# Nanobody design against a putative glutaredoxin

Target, putative glutaredoxin.1 from Deinococci: MIVVYSTAWCPDCRAAKRALLELGLPFTEVDIERNSEAAELVMRLNNGKRSVPTLVYGPHAVSLSRFSVAKLKGWLEQVGLHAQSPT

Starting nanobody (VHH), numbered sequentially: EVQLVESGGGLVQAGGSLRLSCVASGIGARLLYMAWYRQPPGNERDWVATINVAGTEYADSVKGRFTVSRDNAKNTLYLQMNSLEPEDTATYYCWDGVNNIWGQGTLVTVSS

Backbone model:
């Protein structure tokens, strides 16, 4: 399950969620402004910055701030998650 | 510096249960993004389970048998292993995904 760490006022986060929906990939969302542990995790993964969206899947994490579909697809290939990966 | 120390490994019969512990210590030690890995004798290290703020995930080979959890007050990560099989024999490692730090490992041997 992909976890999307986001904030409410985040166009890149909305774009990331839209792209995941279009790819048919399930995800959960955590608002880092409402969860201090989530905010701390995002900052520690991103050199102290509250960089959103930050995606986590199992042992894999990436920040996709200044989002593009190409960045998302590149990461999905890296972690072996996109819908065509095994077949 | 963050340090991880695993414990709770040992010899157990197939079908048995075992609980591993991983104690995190040092300045900045937090259990925000943690995983268990295992290395079977003579093989590469394989991912077992991950816990983060949003929840847990498991490798298919251990789903329904293993449960990862944490106790933030004790800075301790746990792995509850049930219905153990000989194929679960490995050195089990704790991993801190924030700091990219490994523990020294604890050996689990499952006899038939």
């Amino acid at each position: 399950m992909i976890v999307v760490y986001s904030t409410a006022w985040c166009p890149d986060c909305r774009a990331a969620k839209r792209a995941l929906l279009e790819l048919g990939l399930p995800f959960t969302e955590v608002d880092i402004e409402r969860n201090s542990e989530a905010a701390e995790l995002v900052m520690r993964l991103n050199n102290g910055k509250r960089s959103v969206p930050t995606l986590v899947y199992g042992p894999h994490a990436v920040s996709l701030s200044r989002f593009s579909v190409a960045k998302l697809k590149g990461w999905l290939e890296q972690v072996g998650l996109h819908a065509q990966s095994p077949t | 510096e963050v340090q991880l120390v695993e414990s709770g490994g040992g010899l157990v019969q197939a079908g048995g249960s075992l609980r591993l512990s991983c104690v995190a210590s040092g300045i900045g030690a937090r259990l925000l993004y943690m995983a268990w890995y295992r290395q079977p004798p003579g093989n590469e290290r394989d991912w077992v389970a991950t816990i983060n703020v949003a929840g847990t995930e498991y490798a298919d080979s251990v789903k329904g048998r293993f449960t990862v959890s944490r106790d933030n007050a004790k800075n301790t990560l746990y792995l509850q292993m049930n219905s153990l099989e000989p194929e679960d024999t490995a050195t089990y490692y704790c991993w801190d995904g924030v700091n990219n730090i490994w523990g020294q490992g604890t050996l689990v041997t499952v006899s038939s």

All structures and binding outcomes here are predictions, with no measurement behind them.

Step 1. In the R30S/E57R variant, the predicted interaction is greatly weakened. In the parent, R30 of CDR1 forms salt bridges with target E37 and E40, and E57 of CDR2 hydrogen-bonds to the target backbone at M1 and G58. The mutations remove one charge and reverse the other, but the variant has no reliable pose and their effects cannot be separated. The starting design remains the parent.

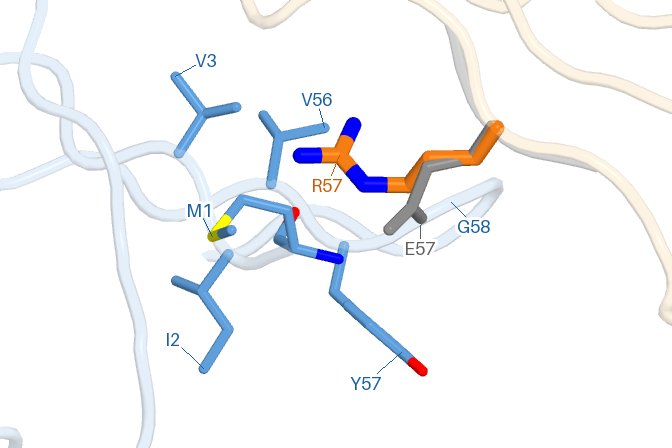
E57R overlaid on the parent's pose near target M1, V3 and G58, with the old side chain gray, the new one orange and target residues blue. In every panel, a dashed line is a polar contact in that particular model; the description keeps to bonds found in a majority of the models.

Step 2. Y33T/G97L is predicted to bind far more weakly than the parent and is dropped. Binder Y33, in CDR1, lies against target L41, L45, V56 and P59 and hydrogen-bonds to the backbone of G58, P59 and H60. Threonine is probably too short to span that patch. However, leucine also adds bulk in CDR3, where G97 only grazes target L45, and no clear pose emerges to tell the two apart.

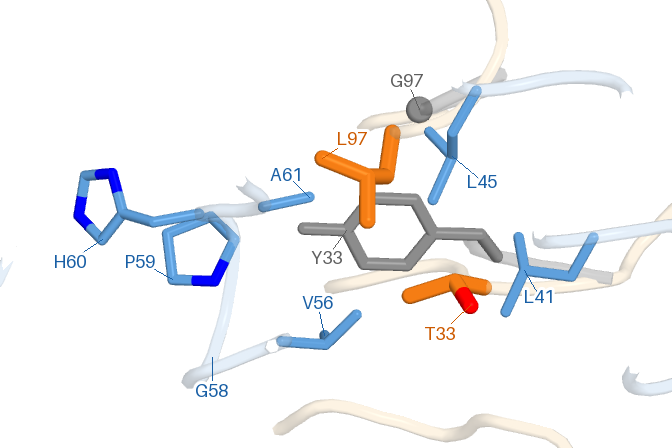
Y33T/G97L with target L41, L45, V56 and P59.

Step 3. With Y33W/V53S, the binder likely ranks alongside the parent, which stays. Tryptophan keeps tyrosine's nonpolar contacts and adds target A61, but loses the backbone hydrogen bonds. In CDR2, serine gives up valine's packing on target E37 and L41, keeps A38, and hydrogen-bonds to Y5 and, through its backbone, N35. Binder W47 and T50 lose their contacts with target P59 and G58, so gains and losses may cancel.

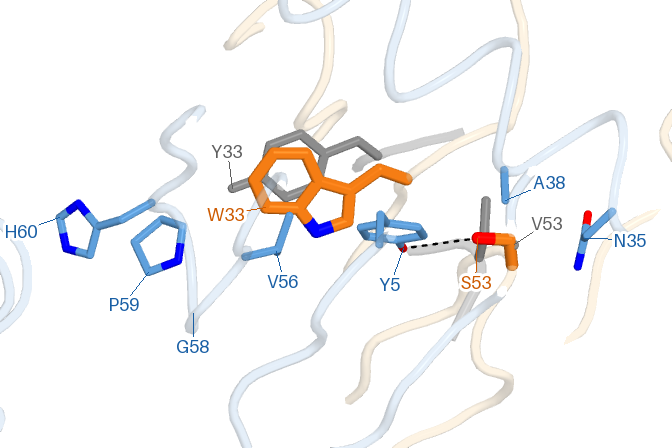
Y33W/V53S with target Y5, N35, A38, V56 and P59.

Step 4. In the L32E/N52F variant, the modelled interaction is much weaker, and the parent is kept. Binder L32, in CDR1, rests on target E37, E40 and L41, so glutamate would put a negative charge beside two others. Binder N52, in CDR2, only brushes target Y5 and V56, and a ring may not fit there. Both explanations are inferences, as the variant cannot be placed with confidence.

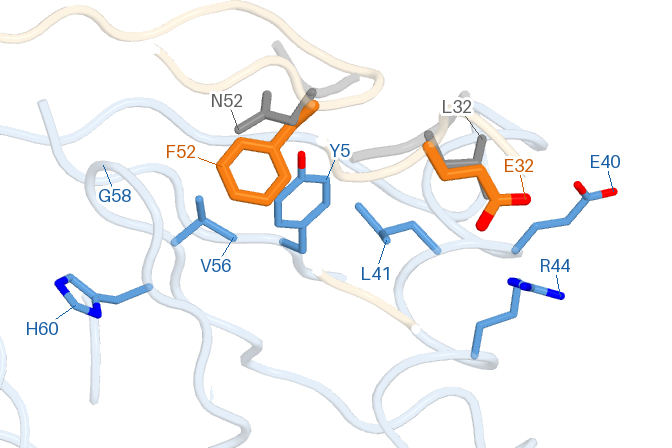
L32E/N52F with target Y5, E40, L41 and V56.

Step 5. G97R is predicted to bind more strongly than the parent. Where glycine hardly reaches target L45, arginine extends from CDR3 to hydrogen-bond with the backbone of target P59, whose carbonyl is a natural partner for this donor. Binder W47 gains contact with target G58, while W95 loses P59. The new bond plausibly explains the gain, and this variant becomes the parent.

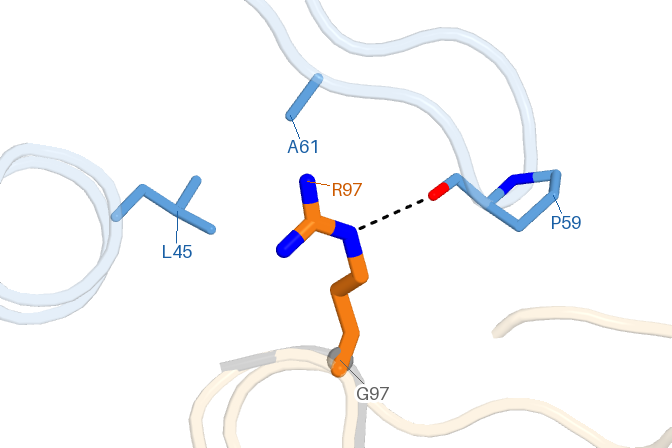
G97R with target L45, P59 and A61.

Step 6. With T50Q/V53H, the binder likely ranks far below the parent, so neither mutation is kept. In CDR2, T50 sits against target G58, and V53 against the helix residues E37, A38 and L41. Both replacements are larger and may crowd these close contacts, though there is no dependable pose to confirm it.

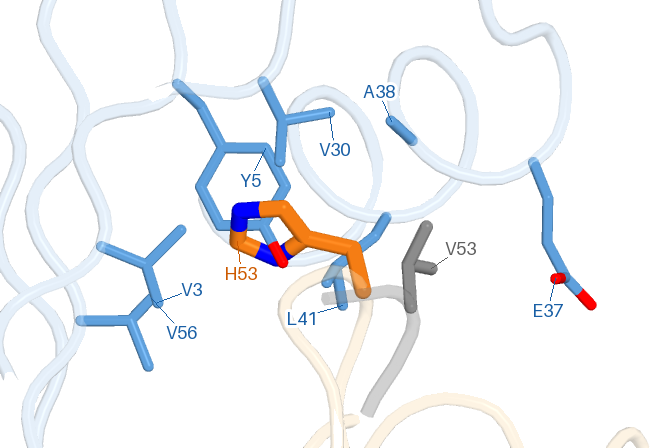
V53H overlaid on the parent's pose near target E37, A38 and L41.

Step 7. In the R30Y/V53A variant, the predicted interaction weakens sharply, and the parent stands. Tyrosine cannot form the salt bridge that binder R30 makes with target E40, and alanine offers less surface than V53 to target E37, A38 and L41. No convincing pose results. Since the similarly small serine is tolerated in step 3, size at binder position 53 is an incomplete explanation.

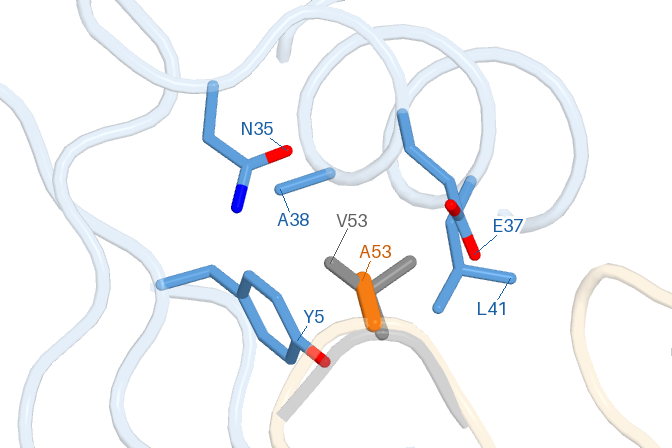
V53A with target E37, A38 and L41.

Step 8. G28S is predicted to bind far more weakly than the parent and is discarded. Binder G28, in CDR1, makes only glancing contact with target R44, and the variant has no well-defined pose. The contacts do not explain so large a loss.

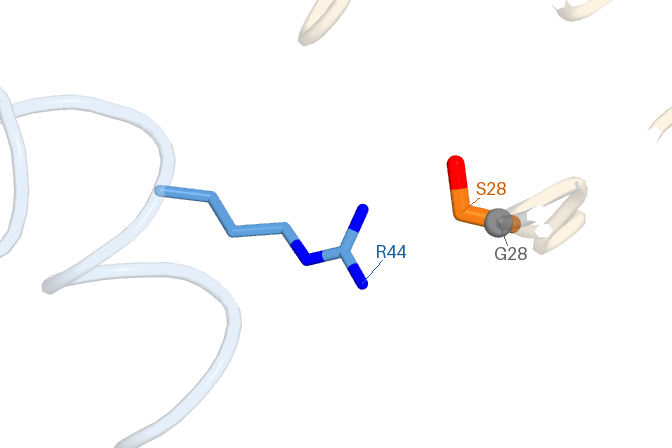
G28S overlaid on the parent's pose beside target R44.

Step 9. With Y33E, the binder likely ranks far below the parent, which is retained. The mutation replaces the ring covering target L41, L45, V56 and P59 with a carboxylate, and no reliable pose remains. Burying a charge on this nonpolar patch is probably costly, and glutamate cannot donate a hydrogen bond as tyrosine does. This single mutation points to binder position 33 as an anchor.

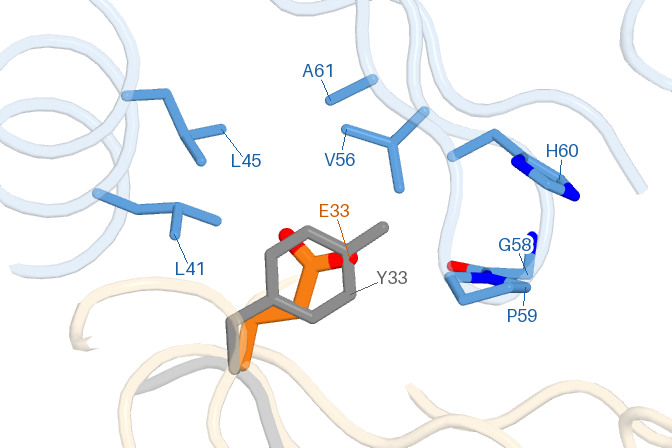
Y33E with target L41, L45, V56 and P59.

Step 10. In the V53P/G55L variant, the predicted interaction is strengthened. Proline keeps valine's contacts with target E37, A38 and L41 and may stiffen CDR2. Leucine packs against target M1 and V3, where glycine has no lasting contact. Binder N52 gains a hydrogen bond to target Y5, while framework Y37 and W47 lose contacts with target P59 and G58. The added nonpolar surface is a plausible cause, though neither mutation is tested alone. Both pass into the new parent.

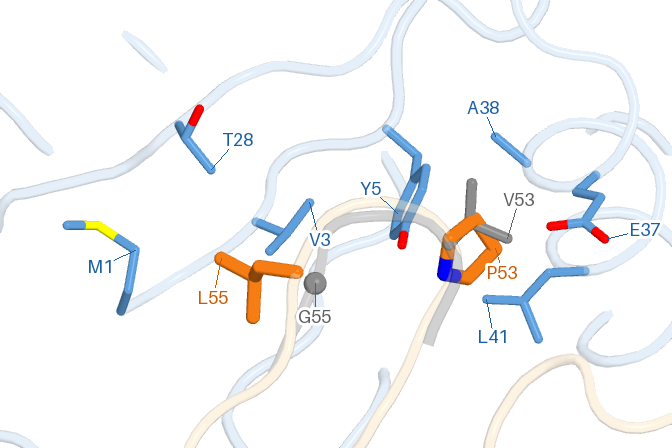
V53P/G55L with target M1, V3, E37, A38 and L41.

Step 11. N99F is predicted to bind about as strongly as the parent and is not adopted. Binder N99, in CDR3, has no persistent target contact, and phenylalanine only skims target R44. The ring probably buries too little surface to matter.

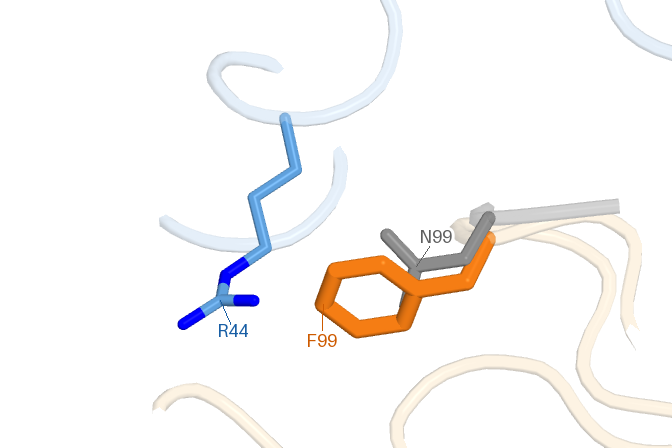
N99F beside target R44.

Step 12. With G28S, now on the updated parent, the binder likely ranks far lower and the mutation is rejected. Here the backbone of binder G28 hydrogen-bonds to target R44. Serine could in principle keep that bond, yet the variant again lacks a trustworthy pose, and the cause remains unclear.

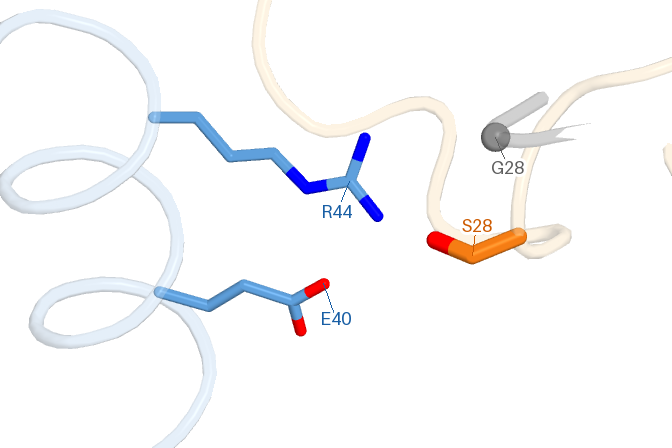
G28S overlaid on the parent's pose near target E40 and R44.

Step 13. In the R30N/V98Q variant, the modelled interaction is greatly weakened, leaving the parent in place. Binder R30 and V98, the latter in CDR3, both lean on target R44, and R30 also pairs with E40. The two amides would remove that salt bridge and make a nonpolar contact polar. Without a settled pose, the loss cannot be assigned to either.

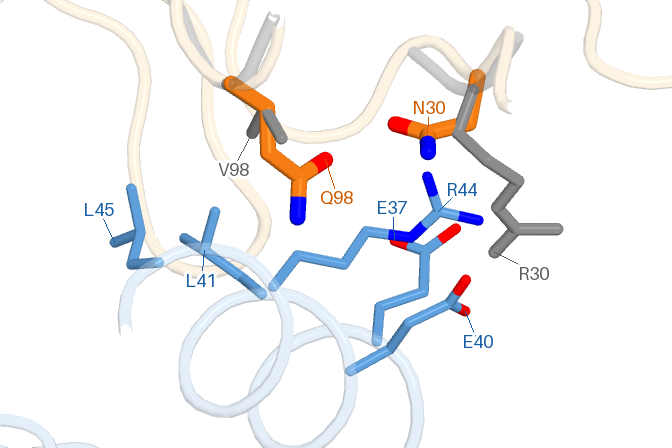
R30N/V98Q overlaid on the parent's pose near target E40, L41, R44 and L45.

Step 14. R30H is predicted to bind about as strongly as the parent, which keeps its arginine. Histidine still packs on target R44, losing both the salt bridge to E40 and the like-charge encounter with R44. These changes may offset each other. The salt bridge therefore seems dispensable, and its loss alone is unlikely to explain steps 1, 7 and 13.

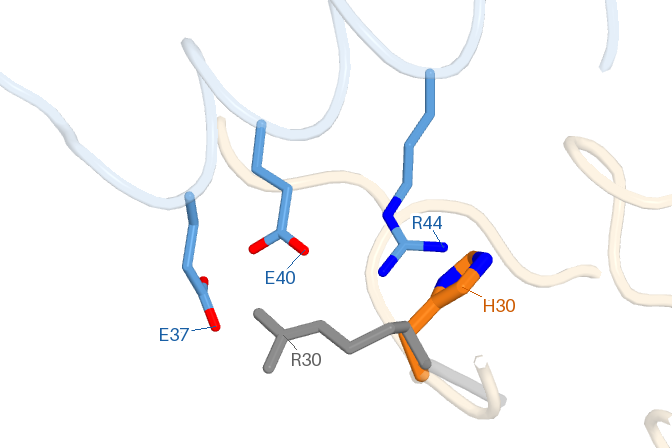
R30H with target E37, E40 and R44.

Step 15. With G28Y, the binder likely ranks level with the parent, and glycine stays. The backbone hydrogen bond to target R44 survives, and the ring adds no contact. Binder position 28 can thus hold a large side chain, so crowding or a strict need for glycine does not account for the serine results.

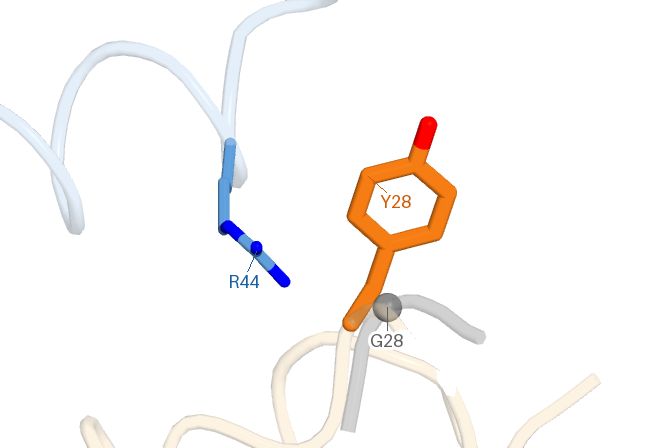
G28Y beside target R44.

Step 16. In the A35F/V98L variant, the predicted interaction is greatly strengthened. Binder A35, in CDR1, has no stable target contact, whereas phenylalanine reaches target G58 and P59. Leucine extends valine's contact with target R44 to L41 and L45. Binder Y33 loses its hydrogen bond to the target H60 backbone, and E57 its packing on M1. Broader nonpolar coverage around Y33 probably outweighs these losses, although the credit cannot be divided. This variant becomes the parent.

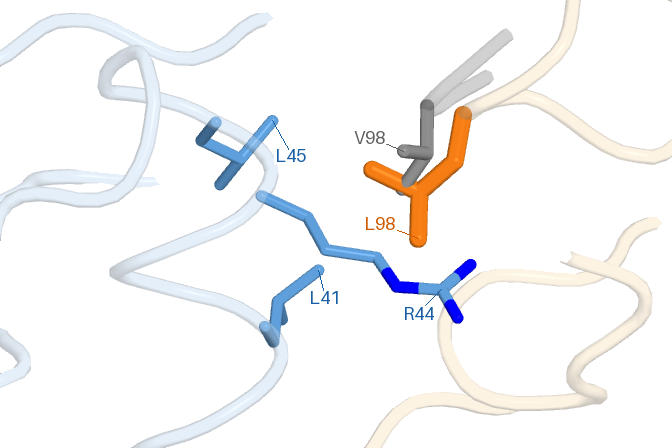
V98L with target L41, R44 and L45.

Step 17. A54K/L98W is predicted to bind far more weakly than the parent and is set aside. In CDR2, lysine keeps alanine's contact with target V3, adds T28, E29 and V30, and hydrogen-bonds to the E29 backbone. Tryptophan keeps target R44 and L45 but loses L41. A poorer fit of the ring or the cost of partly burying lysine may be responsible, but the contacts alone do not explain the size of the drop.

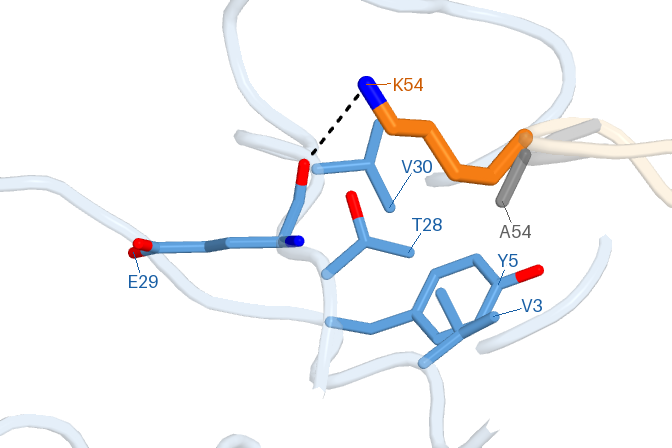
A54K with target V3, T28, E29 and V30.

Step 18. With L32I/Y33G, the binder likely ranks far below the parent, and neither mutation is kept. Isoleucine preserves leucine's contacts with target E37, E40 and L41. Glycine loses all of tyrosine's packing on target L41, L45, V56, G58 and P59, along with its hydrogen bond to G58. The missing ring is the likelier cause, consistent with step 9, though it is not isolated here.

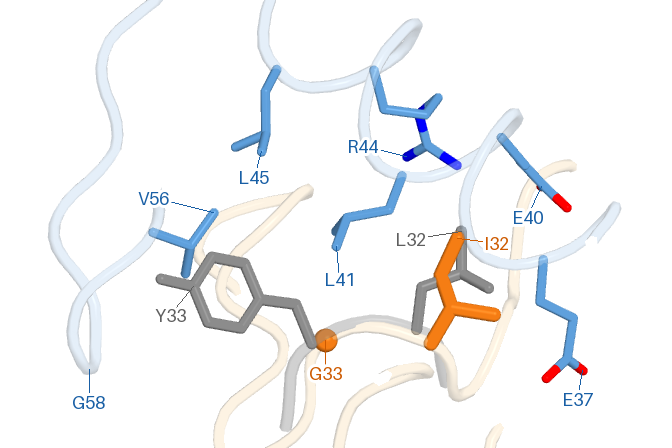
L32I/Y33G with target E37, E40, L41, L45, V56 and G58.

The best design is the step 16 variant, which carries A35F/V53P/G55L/G97R/V98L. It has a confidently modelled interface and is predicted to bind far more strongly than the start.

Final sequence: EVQLVESGGGLVQAGGSLRLSCVASGIGARLLYMFWYRQPPGNERDWVATINPALTEYADSVKGRFTVSRDNAKNTLYLQMNSLEPEDTATYYCWDRLNNIWGQGTLVTVSS

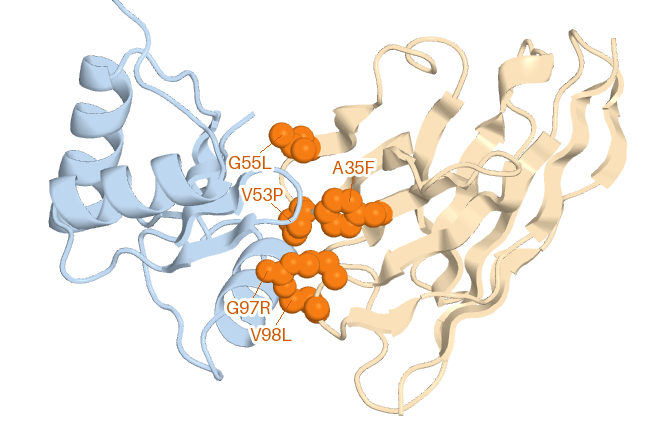
The final complex, with the target pale blue, the binder pale orange and side chains that differ from the start as orange spheres.

The predictions favor a binder that covers the nonpolar patch formed by target L41, L45, V56 and P59. That calls for an aromatic residue at binder position 33, supported by phenylalanine at 35 against target G58 and P59, and leucine at 98 against L41, R44 and L45. Along the target helix, they favor leucine at binder position 32 and a compact residue such as proline at 53. Alanine at 54 and leucine at 55 cover target V3 and M1.

Around this core, the favored polar contacts include binder R97 to the target P59 backbone, E57 to the M1 backbone, and framework R70 and N72 to target E37. Binder position 30 accepts arginine or histidine, and rings at 28 or 99 bring no predicted gain. The predictions argue against an acidic or small residue at binder position 33 and against serine at 28. An acid at 32, histidine at 53, lysine at 54, and glutamine or tryptophan at 98 also warrant caution, though each appears only in a pair of mutations.